The target is an anti-sigma factor antagonist from Desulfovibrionaceae.

Target sequence: MILSHERVGDFVILRVGESRVDATNSSELQEHVSSLVSKGGRSFVLDLSAVLFMDSCGLAGLIPITNCMPKDGRLLIAGLHPKVEQIFKLTKLNTIFNIYPSVGEALKS

Starting antibody Fv, numbered sequentially along each chain: VH: QITLKESGPTLVKPTQTLTLTCTFSGFSLSKMHIFVSWIRQPPGKALEWLASIDALDDKAYNPSLKSRLTVTKDTSKNQVVLTMTNMDPVDTATYYCARVALTSADYWGQGTLVTVSS VL: DIQMTQSPSSLSTSVGDRVTITCRASQDIDPMLAWYQQKPGKAPKLLIMDATNLHSGVASRFSGSGSGTDFTFTISSLQPEDVATYFCQQALAYPKTFGQGTKLEIK

Predicted complex (target, then binder):
């Protein structure tokens, strides 16, 4: 999975450079977040603006990420494509994750 | 281990109200992506989704039956209750409760056959 | 409501044969399609989700394919324990709707 990250204030912005997140690659997100938490990362913005497709298995891979967050840390989701946002709403994951239209909006929270 | 079990009457007369209880264990309705659904199957026929309920008491009903259905939960007892009014012989079916994780029903109760006859 | 049409309604074939069952949706549901197996007197068992993804513990002889409105369920080599009725279900929209089922028998 193509992943990049940068630090902006109190947040680590994790950018997914894949157009598709599904069962074949979704576990890598948790592994990368866990690694960044072990290096002192506490709050994250997951930038999904490049992602055009997710299935239920891809979405299921996001749930464990909440378990690796520090107790006082935050995980924010940014930049959902409309089709991907539809699947978040269908599965009620929009009630679990804090979702923003962009990284910029997420950082103002 | 995750289990679900349906309980309630197996024989109901036309016009009566059916009340079925789904008792589950091995999970709780505390996560938003987990639902409990009621699904029925008339003998030899297709499955028909009836209703769903989640941890926030968000409910969905089959529009063709909505006026007859109520789904409620008791989180402290790990129970979901389906009520269906004005029963008719065409409502004779096996009634299942199932856990839905995200989009798919991954665990089902054994089902209970409800016969509606005068 | 999204209508789900399965074909064939019943199928009789031999152990070791390839089995193919099709499911068509009245509108694009890709990839939100599940396949269930139901043995007589039992509840359905989830085999495949999202059209192609095998559920945990499901044998590799089962597979799903397709996109848009047209989906296919395949058993690569039929086993005696696969005698059952098979159902597709669209998971995109409420009401969640099922195909009428395909009864699979061994001749």
């Amino acid at each position: 999975m193509i992943l990049s990250h940068e630090r902006v204030g109190d947040f680590v912005i994790l950018r997914v450079g894949e157009s598709r997140v599904d069962a074949t690659n979704s576990s890598e997100l948790q592994e990368h977040v866990s690694s960044l938490v072990s290096k002192g990362g506490r709050s994250f913005v997951l930038d999904l603006s490049a992602v055009l497709f997710m299935d239920s298995c891809g979405l299921a891979g996001l749930i464990p990420i909440t378990n690796c967050m520090p107790k006082d840390g935050r995980l924010l989701i940014a930049g959902l494509h409309p089709k991907v946002e539809q699947i978040f709403k269908l599965t009620k994951l929009n009630t679990i994750f804090n979702i923003y239209p962009s990284v910029g909006e997420a950082l103002k929270s | 281990q995750i289990t679900l079990k349906e309980s309630g009457p197996t024989l109901v007369k036309p016009t009566q109200t059916l009340t079925l209880t789904c008792t589950f264990s091995g999970f709780s309705l505390s996560k938003m992506h987990i639902f409990v659904s009621w699904i029925r199957q008339p003998p030899g026929k297709a499955l028909e989704w009836l209703a769903s309920i989640d941890a926030l008491d968000d409910k969905a009903y089959n529009p063709s039956l909505k006026s007859r259905l109520t789904v409620t939960k008791d989180t402290s007892k790990n129970q979901v209750v389906l009520t269906m009014t004005n029963m008719d012989p065409v409502d004779t079916a096996t009634y299942y409760c199932a856990r839905v994780a995200l989009t798919s029903a991954d665990y089902w109760g054994q089902g209970t056959l409800v016969t509606v006859s005068s | 409501d999204i209508q789900m049409t399965q074909s064939p309604s019943s199928l009789s074939t031999s152990v070791g044969d390839r089995v193919t069952i099709t499911c068509r949706a009245s509108q694009d549901i890709d990839p939100m399609l599940a396949w269930y197996q139901q043995k007589p007197g039992k509840a359905p068992k989830l085999l495949i989700m999202d059209a192609t993804n095998l559920h945990s513990g499901v044998a590799s002889r089962f597979s799903g394919s397709g996109s848009g409105t047209d989906f296919t369920f395949t058993i690569s080599s039929l086993q005696p324990e696969d005698v059952a009725t098979y159902f597709c279900q669209q998971a995109l929209a409420y009401p969640k709707t099922f195909g009428q089922g395909t009864k699979l028998e061994i001749k």

All structures and effects of replacements described here come from computational prediction, not measurement.

Q: Step 1 is heavy H33->Y / heavy D54->Y. The histidine rests against target I63, L93 and I96, while the aspartate grazes target K92. What do two tyrosines do?

A: They are predicted to improve binding, and this variant becomes the incumbent, the best design so far and the base for further replacements. Heavy Y33 keeps the histidine's partners and heavy Y54 lies against target K92. Heavy M32 trades target I96 for K92, which heavy F35 releases. Greater nonpolar coverage may explain the gain, though neither tyrosine can be credited alone.

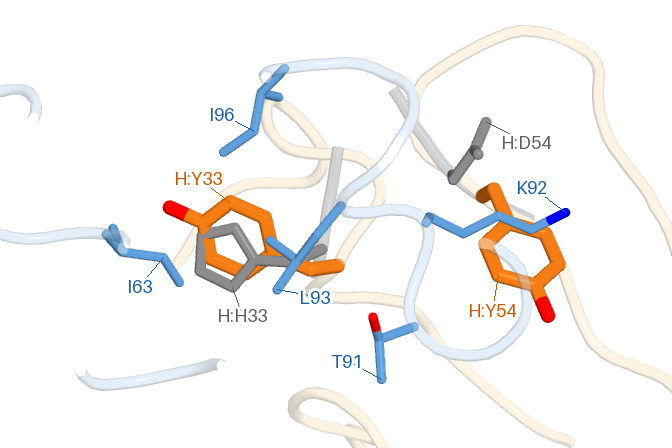
Heavy H33->Y / heavy D54->Y near target I63, K92, L93 and I96, with old side chains gray, new ones orange and target residues blue. Dashes in these pictures mark polar contacts in a single prediction; the discussion ignores those that don't recur across predictions.

Q: Light D50 sits against the like-charged target D55 and hydrogen-bonds to the side chain and backbone of target S56. Light A91 brushes target L90. How does light D50->S / light A91->G fare?

A: The predicted effect is strongly negative, and no reliable binding arrangement emerges. Serine may be too short to maintain the hydrogen bonds, or glycine may loosen its loop.

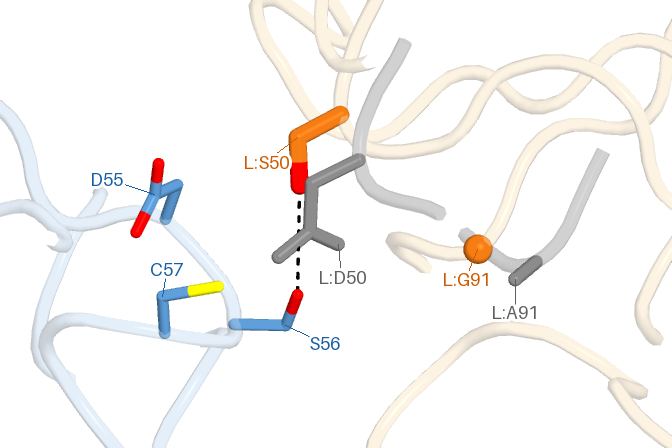
Light D50->S / light A91->G, with target D55, S56 and C57.

Q: Step 3 is heavy M32->F / heavy L102->F / light P31->I. On the target, the methionine touches K92 and T95, the leucine S56, A60, T91 and L93, and the proline F53 and D55. What follows?

A: The trio is predicted to impair binding severely. The antibody cannot be placed with confidence, so crowding by the larger side chains is only a guess.

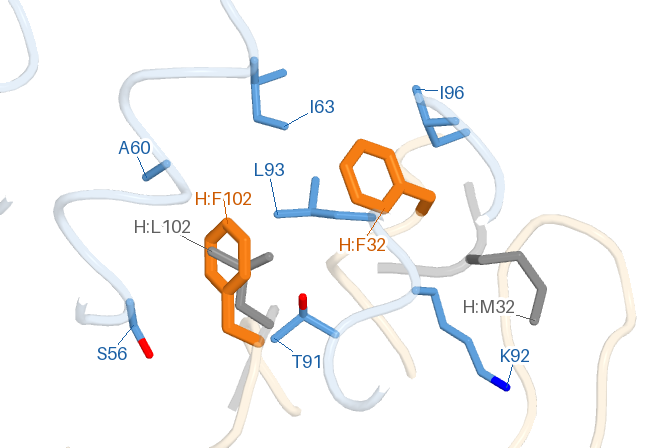
Heavy L102->F / heavy M32->F among target S56, A60, T91, K92 and L93.

Q: Heavy V100 has no lasting target contact, while light N53 hydrogen-bonds to target D55 and leans on C57. What comes of heavy V100->T / light N53->L?

A: The predicted effect is negative. Heavy T100 stays unengaged, and light L53 only skims the asparagine's partners. Light L92 reaches target I87, and light Y94 takes over target L90 from light M32. The lost hydrogen bond is a plausible cause.

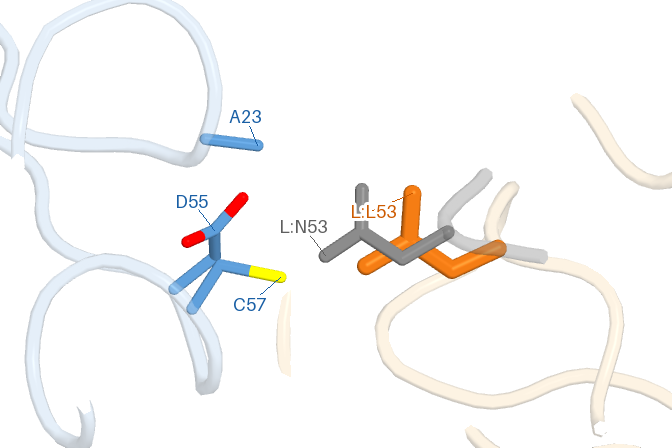
Light N53->L beside target A23, D55 and C57.

Q: Step 5 is heavy D58->L / heavy L102->F. The aspartate forms a salt bridge with target K92, and heavy L102 nestles among target S56, A60, T91 and L93. Which way does the prediction move?

A: The pair is predicted to impair binding. Heavy L58 touches target K92 without pairing its charge, and heavy F102 exchanges target L93 for L59. Either the missing salt bridge or the ring's altered fit could be responsible.

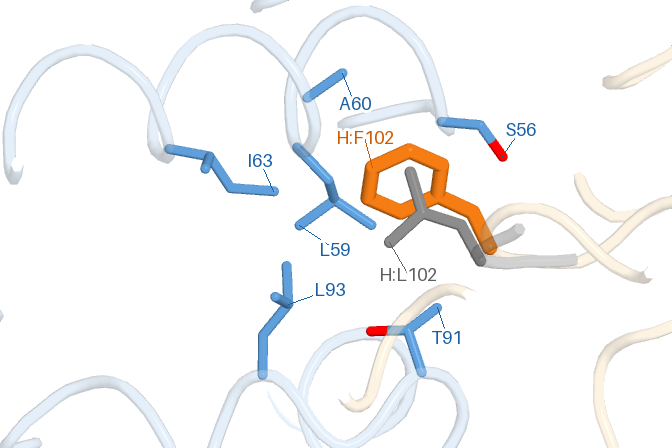
Heavy L102->F among target S56, L59, A60, T91 and L93.

Q: Light D30 grazes target K83, light M32 covers target I87 and L90, and light D50 bonds to target S56. What about light D30->Y / light M32->R / light D50->T?

A: The predicted effect is sharply negative, with no dependable complex to inspect. Arginine would bring charge to a nonpolar patch and threonine might miss the aspartate's bonds, but their effects cannot be separated.

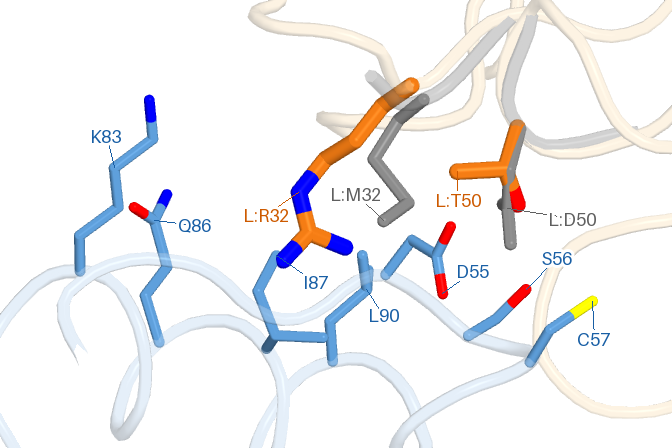
Light M32->R / light D50->T, overlaid on the incumbent's pose near target D55, S56, I87 and L90.

Q: Step 7 is heavy T103->L / light P31->F. The threonine hydrogen-bonds to target S56 and touches L90, and the proline meets target F53 and D55. How does this compare with the incumbent?

A: It is predicted to improve binding, and both replacements carry forward. Heavy L103 gives up the hydrogen bond and lies against target L90 and T91. Light F31 keeps the proline's partners and adds target I87. Together they probably bury more of this helix's nonpolar face.

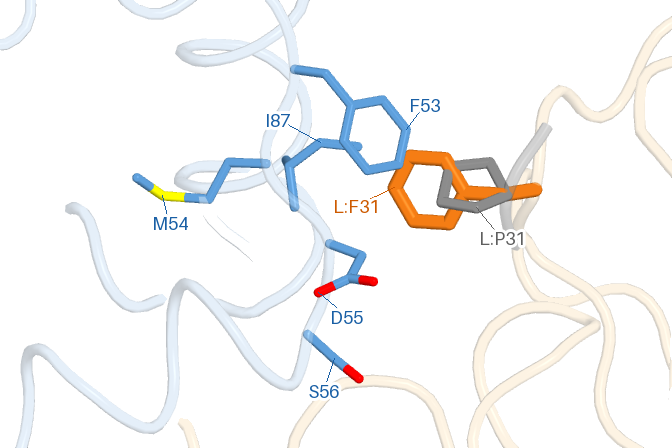
Light P31->F beside target F53, D55 and I87.

Q: Heavy L102 still sits among target S56, A60, T91 and L93, and light D30 now forms a salt bridge with target K83. What does heavy L102->H / light D30->S do?

A: It is predicted to impair binding greatly, leaving the antibody's placement uncertain. Polar histidine may suit the leucine's site poorly, and serine cannot supply the salt bridge.

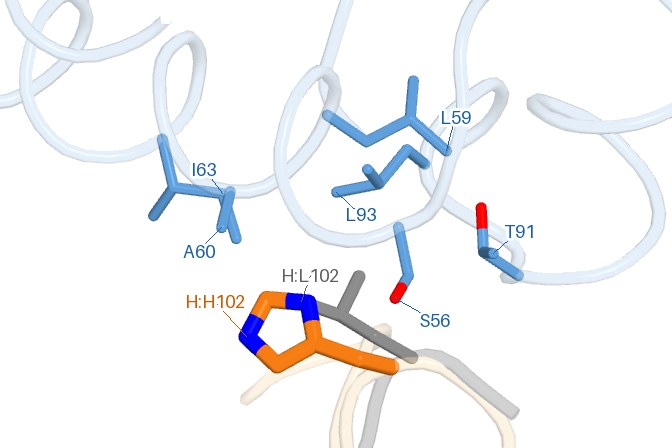
Heavy L102->H, superimposed on the incumbent's pose among target S56, A60, T91 and L93.

Q: Step 9 is heavy D58->G / light D50->L. In this incumbent, heavy D58 has no consistent partner, while light D50 retains its bonds to target S56. What happens without these aspartates?

A: A large negative effect is predicted, and no trustworthy arrangement appears. Suspicion falls more on light L50, whose side chain cannot hydrogen-bond, although the glycine may contribute.

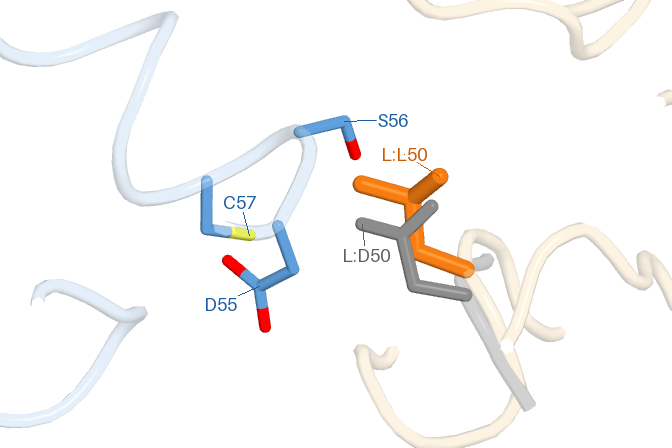
Light D50->L, laid over the incumbent's pose beside target D55, S56 and C57.

Q: Heavy Y54 lies along target K92. What is the effect of heavy Y54->F alone?

A: The predicted effect is about neutral, so the incumbent keeps its tyrosine. Phenylalanine meets the same lysine, suggesting that the hydroxyl adds little.

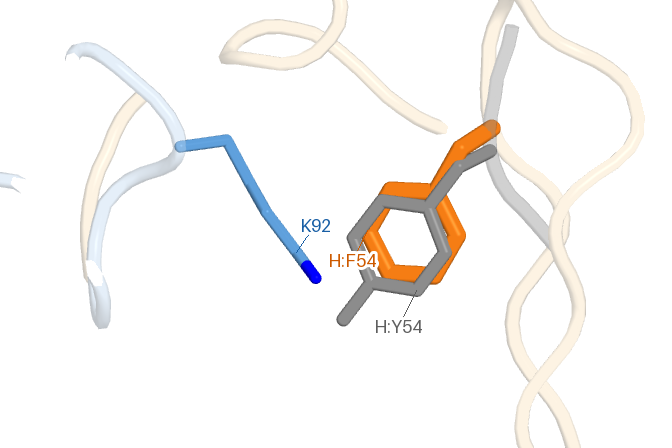
Heavy Y54->F next to target K92.

Q: Step 11 is heavy Y33->R / light F31->Y / light N53->D. On the target, the old tyrosine contacts I63, L93 and I96, the phenylalanine F53, D55 and I87, and the asparagine D55 and C57. What is the outcome?

A: The combination is predicted to impair binding heavily, and its contacts cannot be read reliably. Plausible liabilities are arginine on a hydrophobic patch and another negative charge facing target D55.

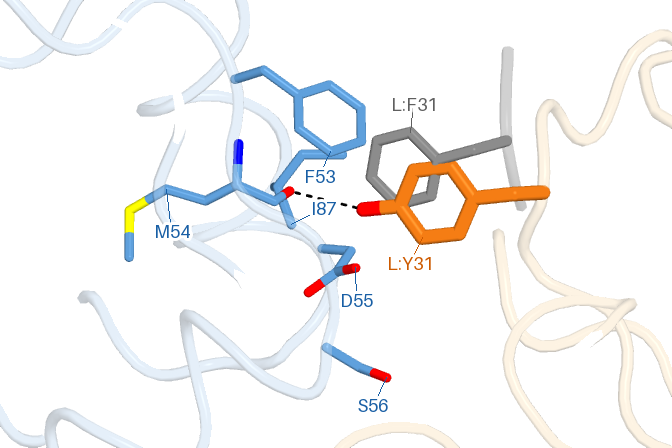
Light F31->Y near target F53, D55 and I87.

Q: Heavy L102->N / light D50->L changes the leucine among target S56, A60, T91 and L93 and the aspartate bonded to target S56. How does it fare?

A: The predicted effect is strongly negative, without a settled binding geometry. Both sites are probably mismatched, with a polar group where nonpolar packing was and a nonpolar group where hydrogen bonds were.

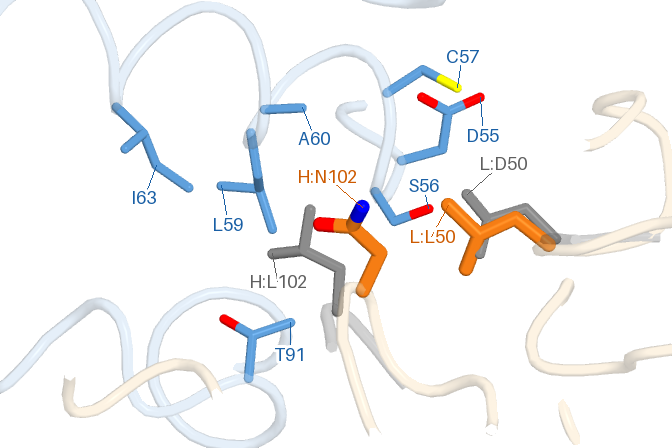
Light D50->L / heavy L102->N, overlaid on the incumbent's pose near target D55, S56, A60 and T91.

Q: Step 13 is light D30->E / light F31->W / light D50->N. The old residues respectively pair with target K83, cover target F53, D55 and I87, and bond to target S56. What do these close chemical relatives do?

A: They are predicted to impair binding greatly. Light E30 loses the salt bridge, and light N50 keeps a hydrogen bond to target S56 but not to its backbone. Light N53 also loses its bond to target D55. These losses seem to outweigh new contacts from light W31 to target S56 and heavy Y33 to target K92.

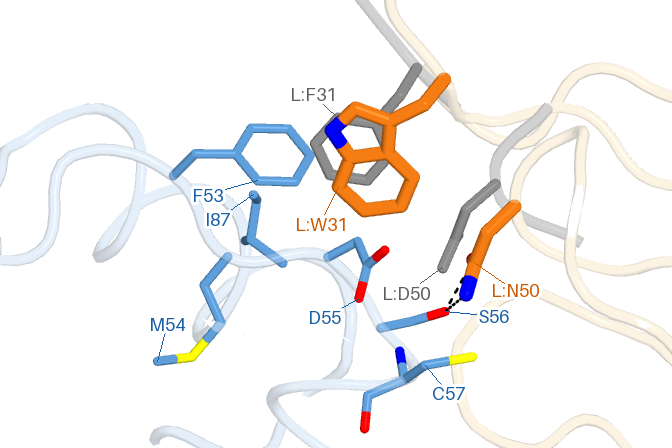
Light F31->W / light D50->N with target F53, D55, S56 and I87.

Q: Light N53 hydrogen-bonds to target D55 and touches C57. What does light N53->G do by itself?

A: Its predicted effect is negative. Glycine makes no persistent contact, and a new bond from light D50 to the backbone of target C57 apparently cannot compensate. As with leucine earlier, the likely cost is losing the amide's contacts.

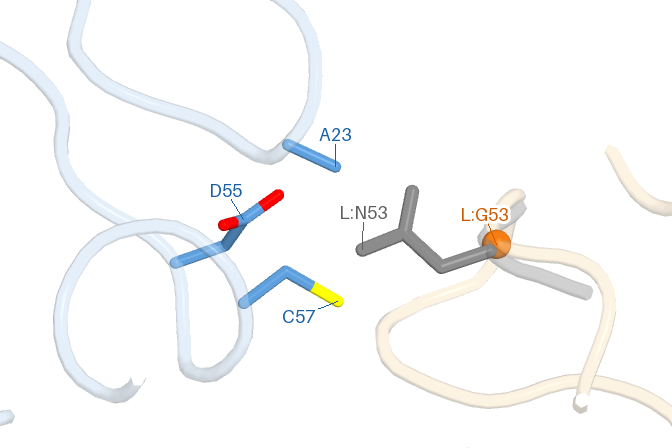
Light N53->G beside target A23, D55 and C57.

Q: Light D50 bonds to target S56 but lies close to the negative charge of target D55. How does light D50->Q, with its uncharged amide, compare?

A: This single replacement is predicted to impair binding severely. Glutamine touches target S56 but makes neither hydrogen bond, while heavy Y33 picks up target K92. Aspartate's short reach and bonding geometry appear to matter more than any repulsion, which also fits the serine, threonine, leucine and asparagine variants.

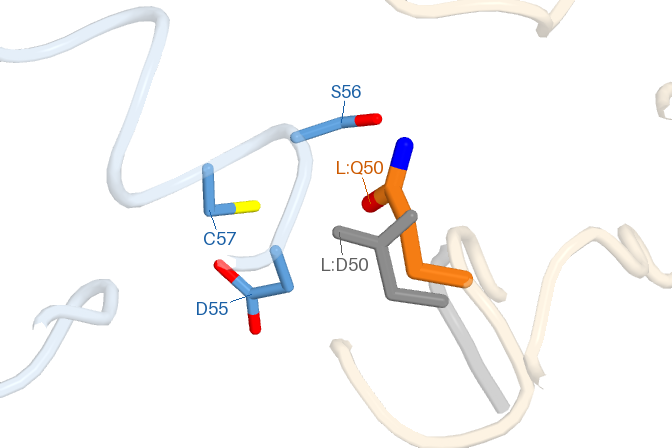
Light D50->Q facing target D55, S56 and C57.

Q: Step 16 is light A93->S, at a CDR-L3 position with no regular target partner. What changes?

A: Predicted binding is essentially unchanged, and the incumbent stays. The serine also finds no partner, which probably explains the result, although heavy D58 regains its salt bridge with target K92.

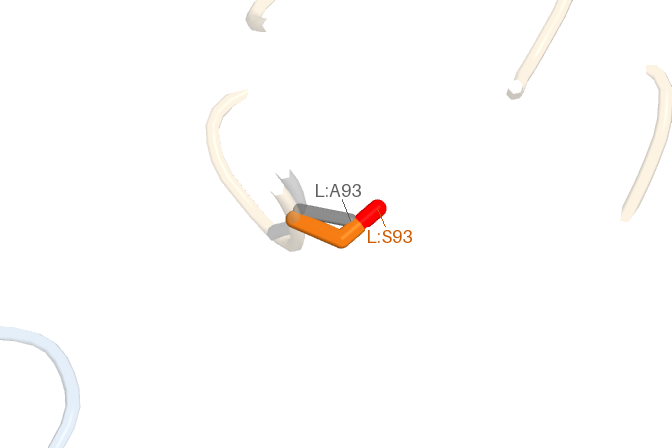
Light A93->S, with no target residue near enough to draw.

Q: Step 17 is light T52->Y, at a CDR-L2 position that likewise lacks a regular target partner. What changes here?

A: The predicted effect is positive, and the tyrosine joins the incumbent. It hydrogen-bonds to target R20 and D55 and rests against the latter, probably spanning a gap that threonine cannot. The salt bridge from heavy D58 to target K92 also returns, but it does so in step 16 without benefit.

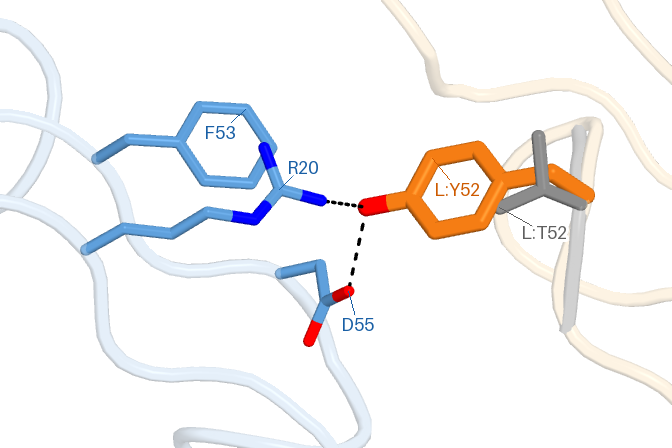
Light T52->Y with target R20, F53 and D55.

Q: Heavy M32 touches target K92 and T95, heavy Y54 lies on target K92, and heavy A101 has no stable contact. What results from heavy M32->G / heavy Y54->D / heavy A101->Y?

A: The set is predicted to improve binding and becomes the incumbent. Heavy G32 only brushes the methionine's partners, the restored heavy D54 forms a salt bridge with target K92, and heavy Y101 reaches target I63. Heavy L56 gains target T95, while heavy L102 gains target S56 and loses L93. Charge pairing and the added aromatic contact may both help, but no replacement is tested alone.

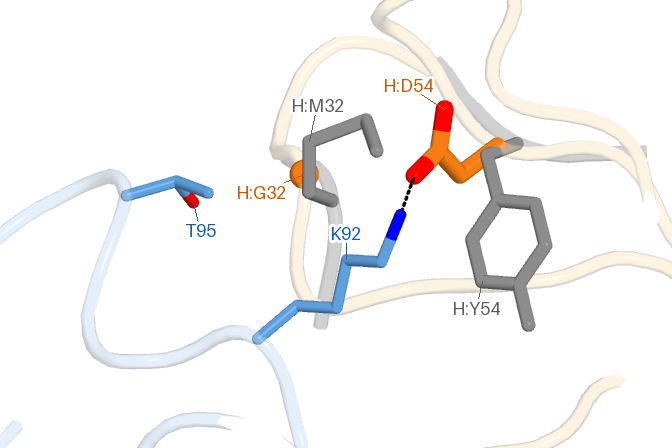
Heavy M32->G / heavy Y54->D near target K92 and T95.

The step 18 variant ranks highest overall, with predicted binding far better than the start's. It carries heavy M32->G / heavy H33->Y / heavy A101->Y / heavy T103->L / light P31->F / light T52->Y, and its interface is modelled with confidence.

Final sequence: VH: QITLKESGPTLVKPTQTLTLTCTFSGFSLSKGYIFVSWIRQPPGKALEWLASIDALDDKAYNPSLKSRLTVTKDTSKNQVVLTMTNMDPVDTATYYCARVYLLSADYWGQGTLVTVSS VL: DIQMTQSPSSLSTSVGDRVTITCRASQDIDFMLAWYQQKPGKAPKLLIMDAYNLHSGVASRFSGSGSGTDFTFTISSLQPEDVATYFCQQALAYPKTFGQGTKLEIK

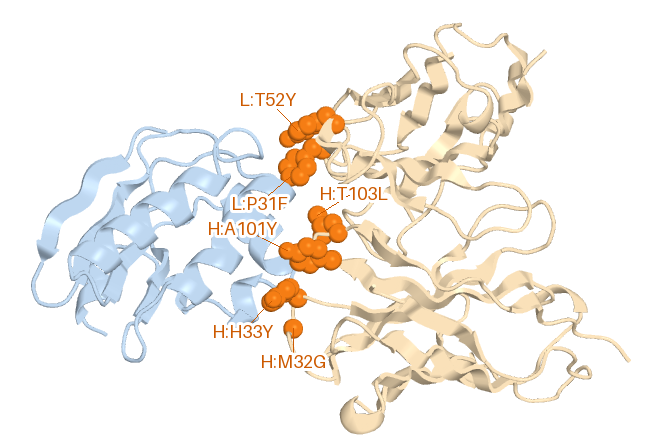
The whole final complex, with the target pale blue, the antibody pale orange and side chains that differ from the start as orange spheres.

Against this target, the predictions favor precise hydrogen bonding around target D55, S56 and C57. Single replacements give the clearest evidence here: aspartate at light 50 to hold target S56, asparagine at light 53 to bond to target D55, and tyrosine at light 52 to reach target R20 and D55.

They also favor aromatic and aliphatic cover over the target's helices, though this evidence comes from combined replacements. Heavy Y33 and Y101 meet the patch around target I63, and heavy L102 fits against target S56 and A60. Heavy L103, light F31 and light M32 share the face formed by target I87, L90 and T91. Target K92 accepts either a ring or an acid at heavy 54, and the best design pairs it with both heavy D54 and D58, alongside glycine at heavy 32.

The predictions argue most firmly against replacing light D50, even to relieve its apparent charge clash, and against removing the amide at light 53. More tentatively, they disfavor polar or bulkier residues at heavy 102, arginine on the nonpolar patches facing heavy 33 and light 32, and changes to light D30.